The target is the DUF3558 domain-containing protein from Amycolatopsis albispora.

Target sequence: MRDISACELLDMALAGKNFPAGEDSDIGSENGCITNKYGMAAALDLDDRQGLADARPDPTKTYEGDINGRPILQVRENDGSSGMCKIFLEVAAKSRAIVSVTLGTKGTTDQACDEAGSVAQAIEPHLPSAVGN

Starting binder sequence: SEEERQEQIDLVEDVIKFAKFSQNVKVKLRYIKNNRERFIPFVREELSKLDKNSTIEDIVSLGEEIVKELSN

Predicted starting complex, target first:
């Protein structure tokens, strides 16, 4: 994923939702992007050093699934905060994308996961194929 | 006015929450500027103390101080 810009993907996924342009973020990888609007923060991290298996999230907060057949993990309230959701998308054994959304004090975790899912759905077709080599 | 006070507390709590989420002070200052009209004058004046040299910790500390003042 070193040829893919996290900000280009995040800005594309958030187009029409009134977010300012994304800015470089170093939350979990060196290819990350973040932006905010009233009541919502959104981030995308593209990580070529860790795969889905390396995430090791709290199993009581984690739900397995897929987007267009691509394996994902949805992690609710990863740090215990309400209104927070992360979606980890598999890219390869040691490569993943991470969509993170946190809402303001009036937002719910269900709403955050809906927003994270929308972003993940938009970026998924632009990620390298999950089918092996 | 109790509803107005709570709304201001919620707005400042959002600033704190998003500051803890982000490592980018520029994004947080832009957020505050873009939402300036949502803050009452007292809150607006307090938040104006932040600038490009502020740290994430400065934003969180100031936000917590403002919430404390609004909670009196």
């Amino acid at each position: 994923m070193r040829d893919i810009s996290a900000c280009e993907l995040l800005d594309m996924a958030l187009a029409g939702k009134n977010f300012p342009a994304g800015e470089d973020s170093d939350i979990g990888s060196e290819n990350g992007c973040i932006t905010n609007k009233y009541g919502m923060a959104a981030a995308l991290d593209l990580d070529d050093r860790q795969g889905l298996a390396d995430a090791r999230p709290d199993p009581t907060k984690t739900y397995e699934g897929d987007i267009n057949g691509r394996p994902i993990l949805q992690v609710r309230e990863n740090d215990g905060s309400s209104g927070m959701c992360k979606i980890f998308l598999e890219v390869a054994a040691k490569s993943r994308a991470i969509v993170s959304v946190t809402l303001g004090t009036k937002g719910t975790t269900d709403q955050a996961c809906d927003e994270a899912g929308s972003v993940a759905q938009a970026i998924e077709p632009h990620l390298p194929s999950a089918v092996g080599n | 006015s109790e509803e107005e006070r709570q709304e201001q507390i919620d707005l400042v709590e959002d600033v704190i929450k998003f500051a803890k989420f982000s490592q980018n002070v520029k994004v947080k200052l832009r957020y505050i500027k873009n939402n300036r009209e949502r803050f009452i004058p007292f809150v607006r004046e307090e938040l104006s103390k932040l600038d490009k040299n502020s740290t994430i910790e400065d934003i969180v500390s100031l936000g917590e101080e403002i919430v404390k003042e609004l909670s009196n």

All structures and outcomes here are model predictions, and none has been tested by experiment.

## Round 1: position 38

With arginine 38 swapped to asparagine, the binder is predicted to be inferior to the starting design, our first template. Arg38, in the binder's second helix, lies against the target's Tyr38, and the variant cannot be placed on the target with confidence. Arginine's long side chain and flat tip suit an aromatic ring, which asparagine may be too short to reach. The template stays.

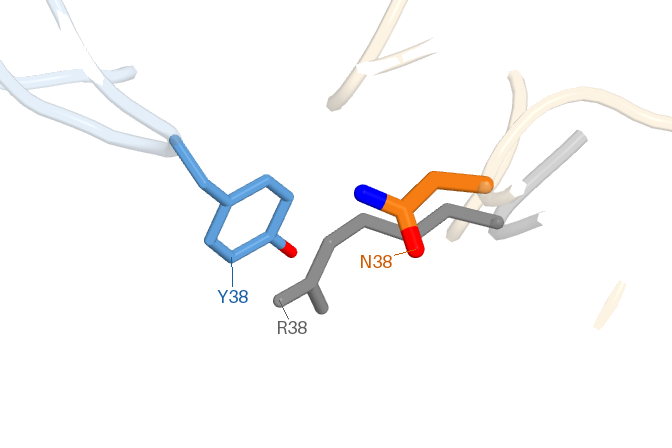
Arginine 38 to asparagine beside target Tyr38, with the old side chain gray, the new one orange and target residues blue. Here and below, any dashes link polar atoms that lie close in one sampled model; the text follows the consensus of the predictions, so the two can differ.

## Round 2: positions 26 and 38

Once lysine 26 to valine and arginine 38 to tyrosine are introduced, the predicted interaction weakens sharply. The binder's Lys26, also in helix 2, forms a salt bridge with target Glu23, which valine cannot do. Tyrosine might seem a natural partner for target Tyr38, but no reliable complex emerges to show it. Either swap could be responsible, and neither is kept.

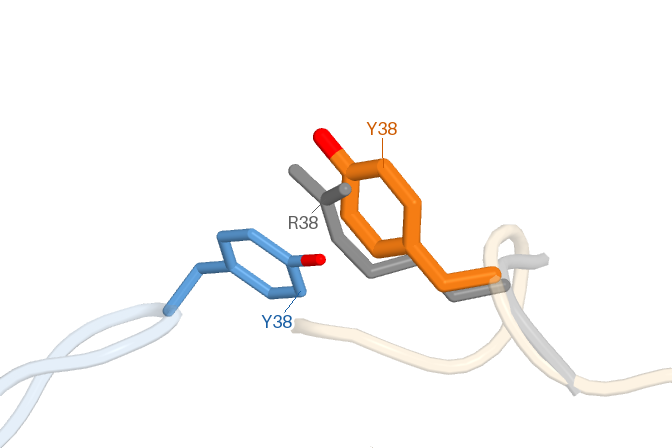
Arginine 38 to tyrosine, with target Tyr38.

## Round 3: positions 17 and 27

When lysine 17 to glutamate and valine 27 to serine enter the template, predicted binding declines steeply. The binder's Lys17, in helix 1, hydrogen-bonds to the backbone of target Ser82 and Leu103, while its Val27 rests on target Glu23 and Ile34. Glutamate cannot donate such bonds, and serine offers little nonpolar surface. Both losses are plausible, though the variant's position is too uncertain to confirm them. The pair is dropped.

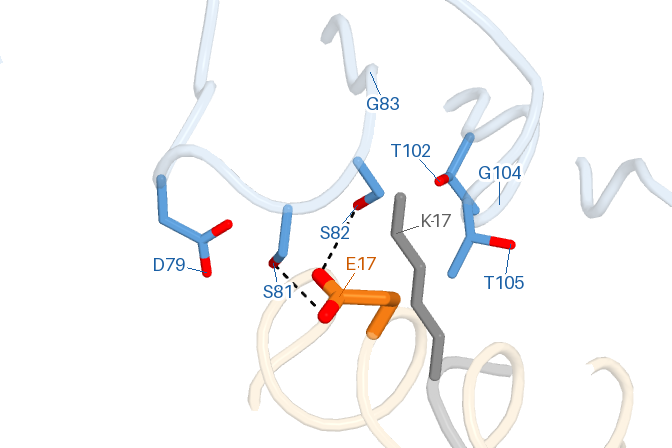
Lysine 17 to glutamate, with target residues including Ser81, Ser82 and Gly83.

## Round 4: positions 14, 17 and 28

This binder carries aspartate 14 to proline, lysine 17 to arginine and lysine 28 to arginine, and is predicted to underperform the template by a wide margin. The binder's Asp14 sits against target Gly104 and hydrogen-bonds to both the backbone and side chain of Thr105. Proline cannot make those bonds and tends to disrupt helices, so it is the natural suspect. The arginines preserve charge, but without a trustworthy pose they cannot be cleared. All three are discarded.

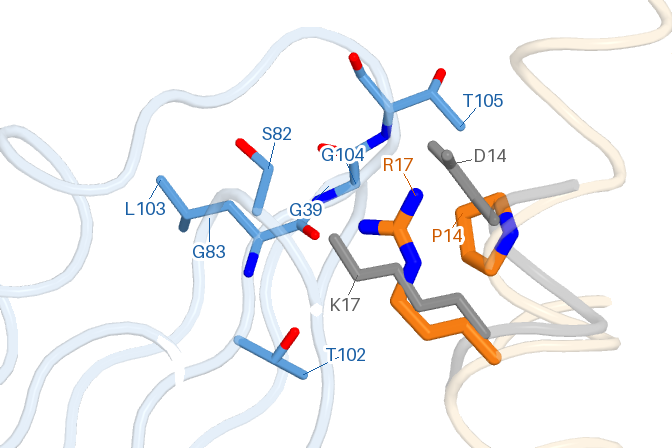
Lysine 17 to arginine and aspartate 14 to proline, laid onto the earlier design's pose, with target Ser82, Leu103, Gly104 and Thr105.

## Round 5: positions 10 and 31

For aspartate 10 to serine with tyrosine 31 to phenylalanine, the predicted effect on binding is strongly unfavorable. The binder's Asp10 only grazes target Thr105 and Lys106, while its Tyr31 lies along Asn36 and Lys37. The swaps remove a negative charge near a lysine and a hydroxyl near polar residues. Either might matter, but the old contacts do not explain so large a drop, and the new arrangement is unresolved. The template stands.

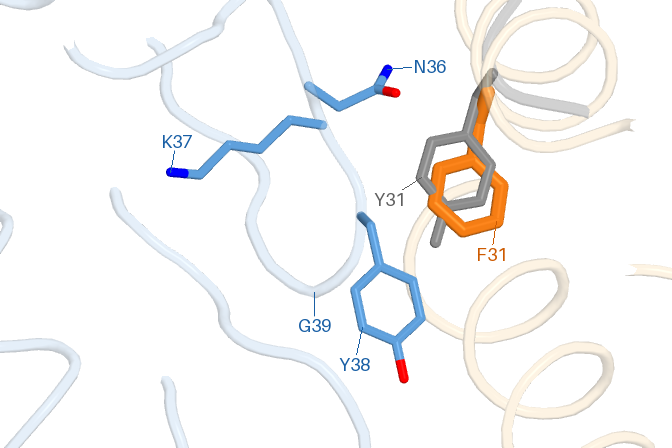
Tyrosine 31 to phenylalanine, with target Asn36, Lys37, Tyr38 and Gly39.

## Round 6: position 14

According to the prediction, the aspartate 14 to glutamine variant binds far worse than the template. This swap isolates the binder residue that holds target Gly104 and Thr105, and alone it is enough to leave the docking uncertain. Glutamine can hydrogen-bond, but it is longer and uncharged. The likely lesson is that this loop calls for a short carboxylate, so Asp14 stays.

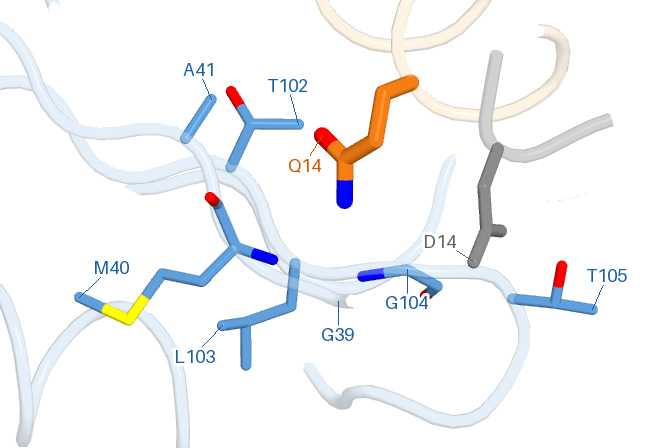
Aspartate 14 to glutamine, with target residues including Leu103, Gly104 and Thr105.

## Round 7: positions 27 and 35

With valine 27 to alanine and asparagine 35 to aspartate installed, the binder is expected to be an inferior one. Alanine trims the side chain that covers target Glu23 and Ile34, and aspartate adds a charge where the binder just brushes target Tyr38. No dependable pose results. As in round 3, shrinking Val27 may cost useful packing, but again a second swap clouds the reading. Neither is retained.

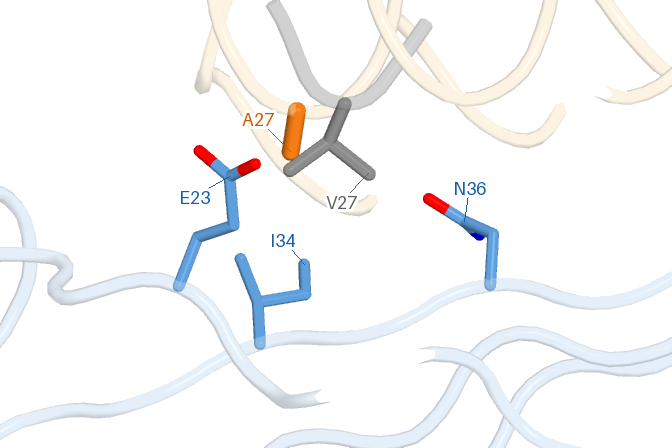
Valine 27 to alanine, with target Glu23, Ile34 and Asn36.

## Round 8: positions 13 and 67

Once glutamate 13 to lysine and valine 67 to isoleucine are introduced, the modelled interaction strengthens greatly. The binder's Glu13 leans on target Thr105, whereas Lys13 hardly reaches it. Position 67, in helix 4, has no lasting target contact in either form. Elsewhere, binder Phe18 gains contact with target Asn36, and binder Asn24 loses its hydrogen bond to the backbone of Asp24.

These shifts do not readily explain the gain. The charge reversal may suit a target with more acidic than basic residues, or isoleucine may steady the binder's fold. Both swaps pass into the new template.

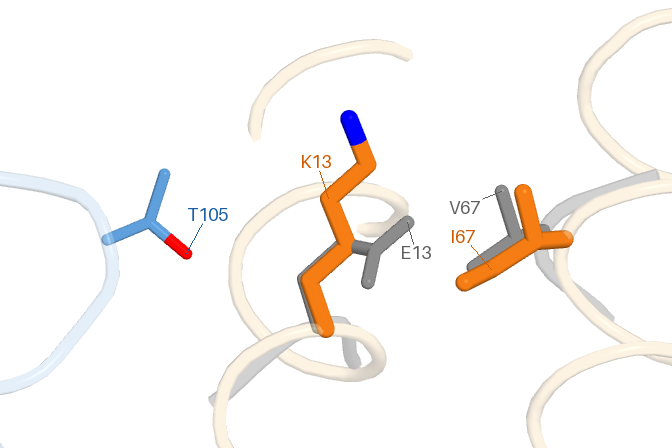
Glutamate 13 to lysine and valine 67 to isoleucine, with target Thr105.

## Round 9: positions 11, 14 and 21

When leucine 11 to isoleucine, aspartate 14 to leucine and phenylalanine 21 to leucine go into the template, predicted binding falls a long way. The binder's Leu11 touches target Tyr38, and its Phe21 spreads over two strands, at Ala41 to Ala43 and Ser100 to Thr102. Leucine offers neither a broad ring at 21 nor hydrogen bonding at 14. The variant has no credible placement, and round 6 suggests that losing Asp14 could suffice. None is kept.

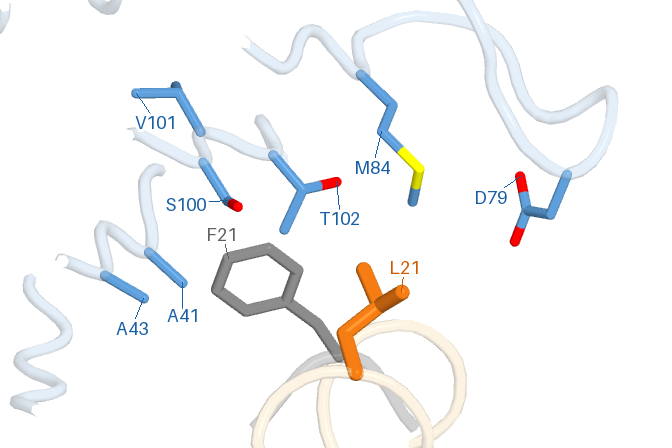
Phenylalanine 21 to leucine, laid onto the earlier design's pose, with target residues including Ala41, Ala43, Ser100 and Thr102.

## Round 10: positions 11, 40 and 60

Here the binder carries leucine 11 to methionine, isoleucine 40 to glycine and valine 60 to isoleucine, and is predicted to outperform the template. Met11 keeps the contact with target Tyr38, while positions 40, in a loop, and 60, in helix 4, have no steady hold on the target. Binder Glu7 gains a salt bridge to target Lys106, Phe21 meets Ile34, and Asn35 settles against Tyr38. Flexible methionine may fit the ring better, or the other swaps may adjust the fold. All three join the template, with the credit undivided.

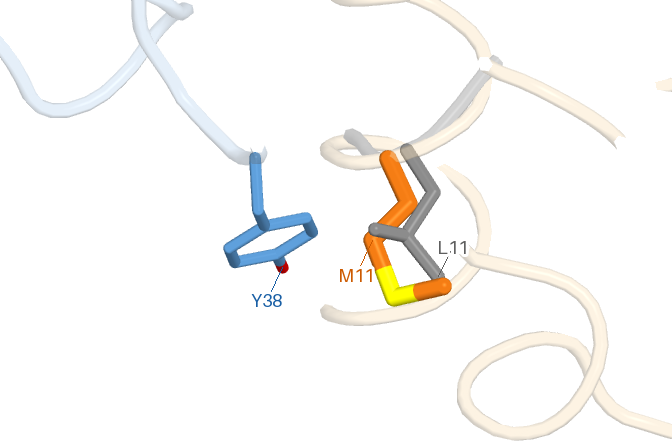
Leucine 11 to methionine, with target Tyr38.

## Round 11: position 24

For asparagine 24 to serine, the computed effect on binding is unfavorable. Asn24, in the loop between the binder's first two helices, skims target Asp24 and Ile34; serine skims Ile27 instead. Binder Asp10 gains contact with target Lys106 and Val27 with Ile34, while Phe21 loses Ile34. This mixed exchange gives no clear cause, though asparagine may help shape the loop. Asn24 remains.

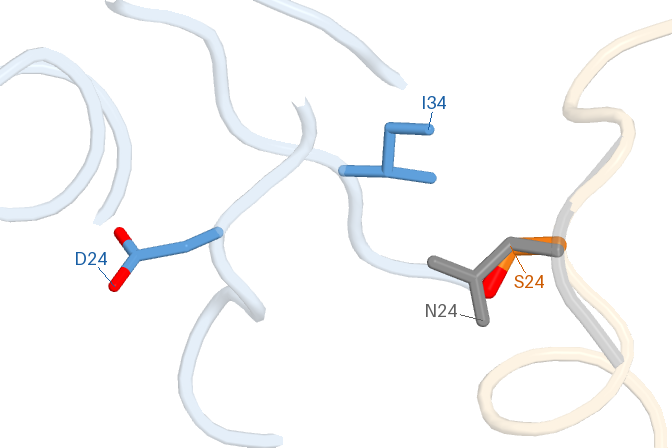
Asparagine 24 to serine, with target Asp24 and Ile34.

## Round 12: position 28

The prediction has the lysine 28 to methionine variant binding better than the template. The binder's Lys28, in helix 2, hydrogen-bonds to target Asn36, which methionine only grazes. Binder Phe18 also loses contact with Asn36, and Phe21 with Ile34, so the contacts do not account for the improvement. Perhaps an uncharged side chain is cheaper to shield from water here, outweighing the lost bond. Met28 enters the template.

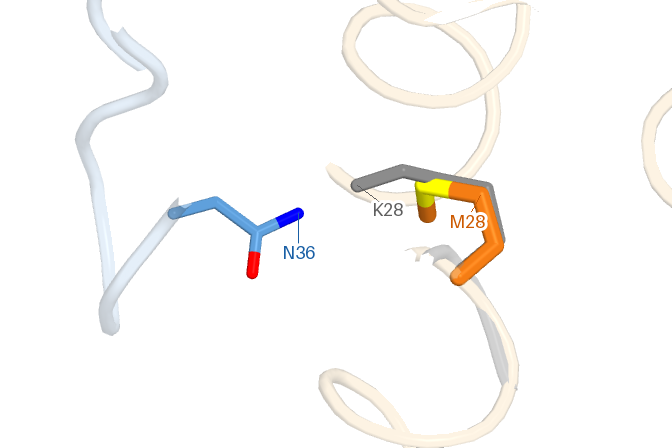
Lysine 28 to methionine, with target Asn36.

## Round 13: position 30

With arginine 30 swapped to tryptophan, the binder is predicted to be a poorer one. Its Arg30 rests on target Pro20, hydrogen-bonds to the backbone of Ala21 and forms a salt bridge with Glu23. Tryptophan holds no steady contact, although neighboring Tyr31 gains a hydrogen bond to the backbone of target Gly39. This site appears to need arginine's reach and charge more than bulk, and Arg30 stays.

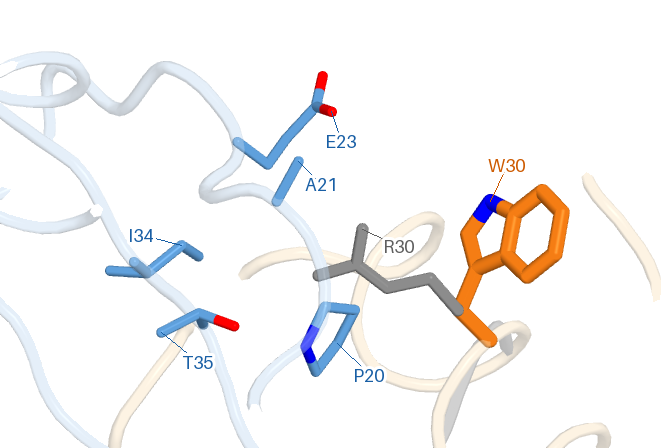
Arginine 30 to tryptophan, with target residues including Pro20, Ala21 and Glu23.

## Round 14: position 22

Once serine 22 to alanine is introduced, the predicted interaction is essentially unaltered. Both side chains, at the end of the binder's first helix, touch target Ile34, so the hydroxyl seems dispensable. Binder Phe21 picks up target Ile34 and Met84, without an evident benefit. The template keeps Ser22.

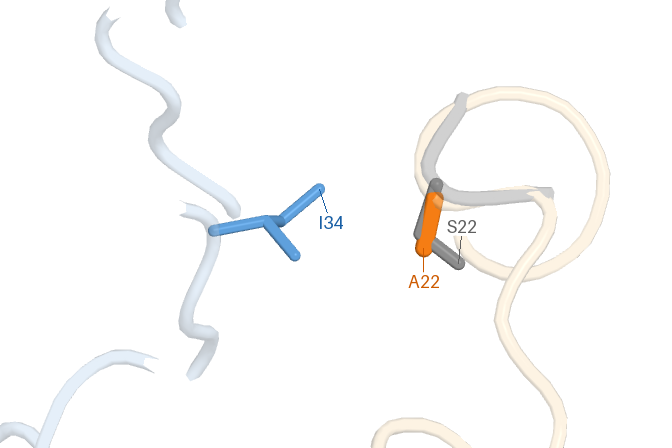
Serine 22 to alanine, with target Ile34.

## Round 15: positions 21 and 26

When phenylalanine 21 to histidine and lysine 26 to arginine are introduced, modelled binding declines. The binder's His21 keeps target Ala41, Ser100 and Thr102 and hydrogen-bonds to the threonine, but gives up Ala42, Ala43 and Val101. Arg26 preserves the salt bridge to target Glu23 but no longer lies snugly against it. Small gains by binder Lys17, Arg30 and Tyr31 do not compensate. A smaller, polar ring may cover the strands poorly, though Arg26 could share the blame. Both are set aside.

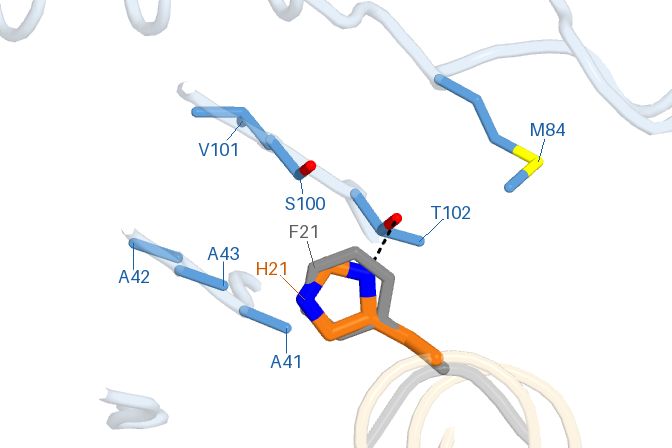
Phenylalanine 21 to histidine, with target Ala41 to Ala43, Met84 and Ser100 to Thr102.

## Round 16: positions 10, 14 and 22

This version carries aspartate 10 to glutamate, aspartate 14 to leucine and serine 22 to aspartate, and is expected to fall far short of the template. Glu10 turns a simple contact with target Thr105 into a hydrogen bond, and Asp22 keeps Ile34 while bonding to Asn36. Leu14, however, abandons target Gly104 and Thr105 for Tyr38. Binder Phe18 also loses target Leu103 and Gly104, and Asn35 loses Tyr38. Although not isolated here, the loss of Asp14 fits the idea that it pins helix 1 to this loop. The template is unchanged.

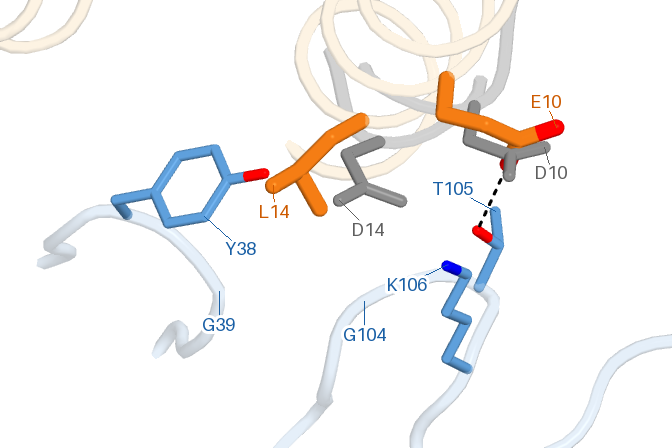
Aspartate 14 to leucine and aspartate 10 to glutamate, with target Tyr38, Gly39, Gly104, Thr105 and Lys106.

## Round 17: positions 21 and 30

For phenylalanine 21 to isoleucine with arginine 30 to valine, the predicted effect on binding is unfavorable. Of the broad patch under the binder's Phe21, isoleucine retains only target Thr102. Val30 still touches target Pro20 but loses the bonds to Ala21 and Glu23. Binder Lys17, Val27 and Tyr31 add contacts, yet both shortened side chains probably give up too much. Neither is adopted.

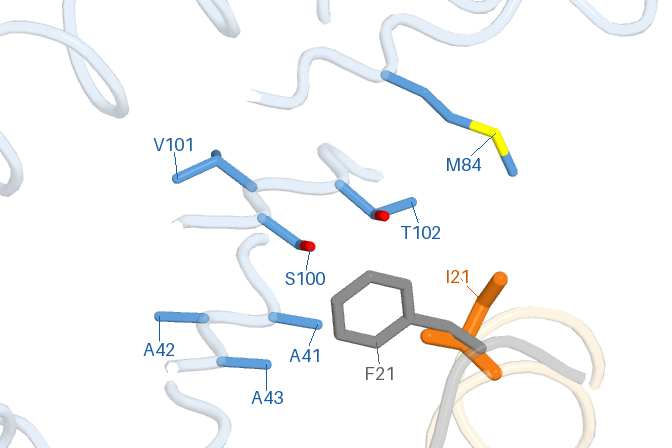
Phenylalanine 21 to isoleucine, with target Ala41 to Ala43, Met84 and Ser100 to Thr102.

## The resulting design

The best design is the template from round 12, carrying Met11, Lys13, Met28, Gly40, Ile60 and Ile67. It is predicted to bind far better than the start, with a confidently modelled interface.

Final binder sequence: SEEERQEQIDMVKDVIKFAKFSQNVKVMLRYIKNNRERFGPFVREELSKLDKNSTIEDIISLGEEIIKELSN

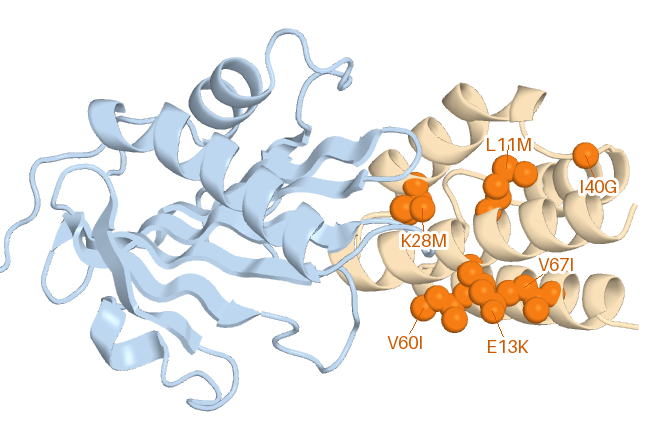
The whole final complex, with the target pale blue, the binder pale orange and side chains that differ from the start as orange spheres.

## What this target wants

On the binder's first helix, the predictions most clearly favor aspartate at 14, bonded to target Thr105; every replacement tried accompanies a large drop. They also favor phenylalanine at 21, probably because the small side chains around target Ala41, Ala43 and Ser100 leave room for a broad nonpolar ring. Binder Phe18 covers target Gly39 to Ala41 and Thr102 to Gly104, and Lys17 donates hydrogen bonds to the target backbone. Phe18 is never varied, however, and positions 17 and 21 change only alongside others.

On the second helix, the predictions favor Arg30 reaching target Ala21 and Glu23, Arg38 against target Tyr38, and methionine over lysine at 28. Less direct evidence supports Lys26 beside target Glu23, Val27 on Ile34, and Tyr31 and Met11 around Tyr38. Position 22 accepts serine or alanine, while the loop does better with asparagine than serine at 24.

The models argue against replacing Asp14, shrinking the nonpolar contacts or removing the positive charges near target Glu23. An added hydrogen bond is no guarantee of progress: the predicted gains come from swaps at the edge of the interface or away from it, with the central side chains left in place.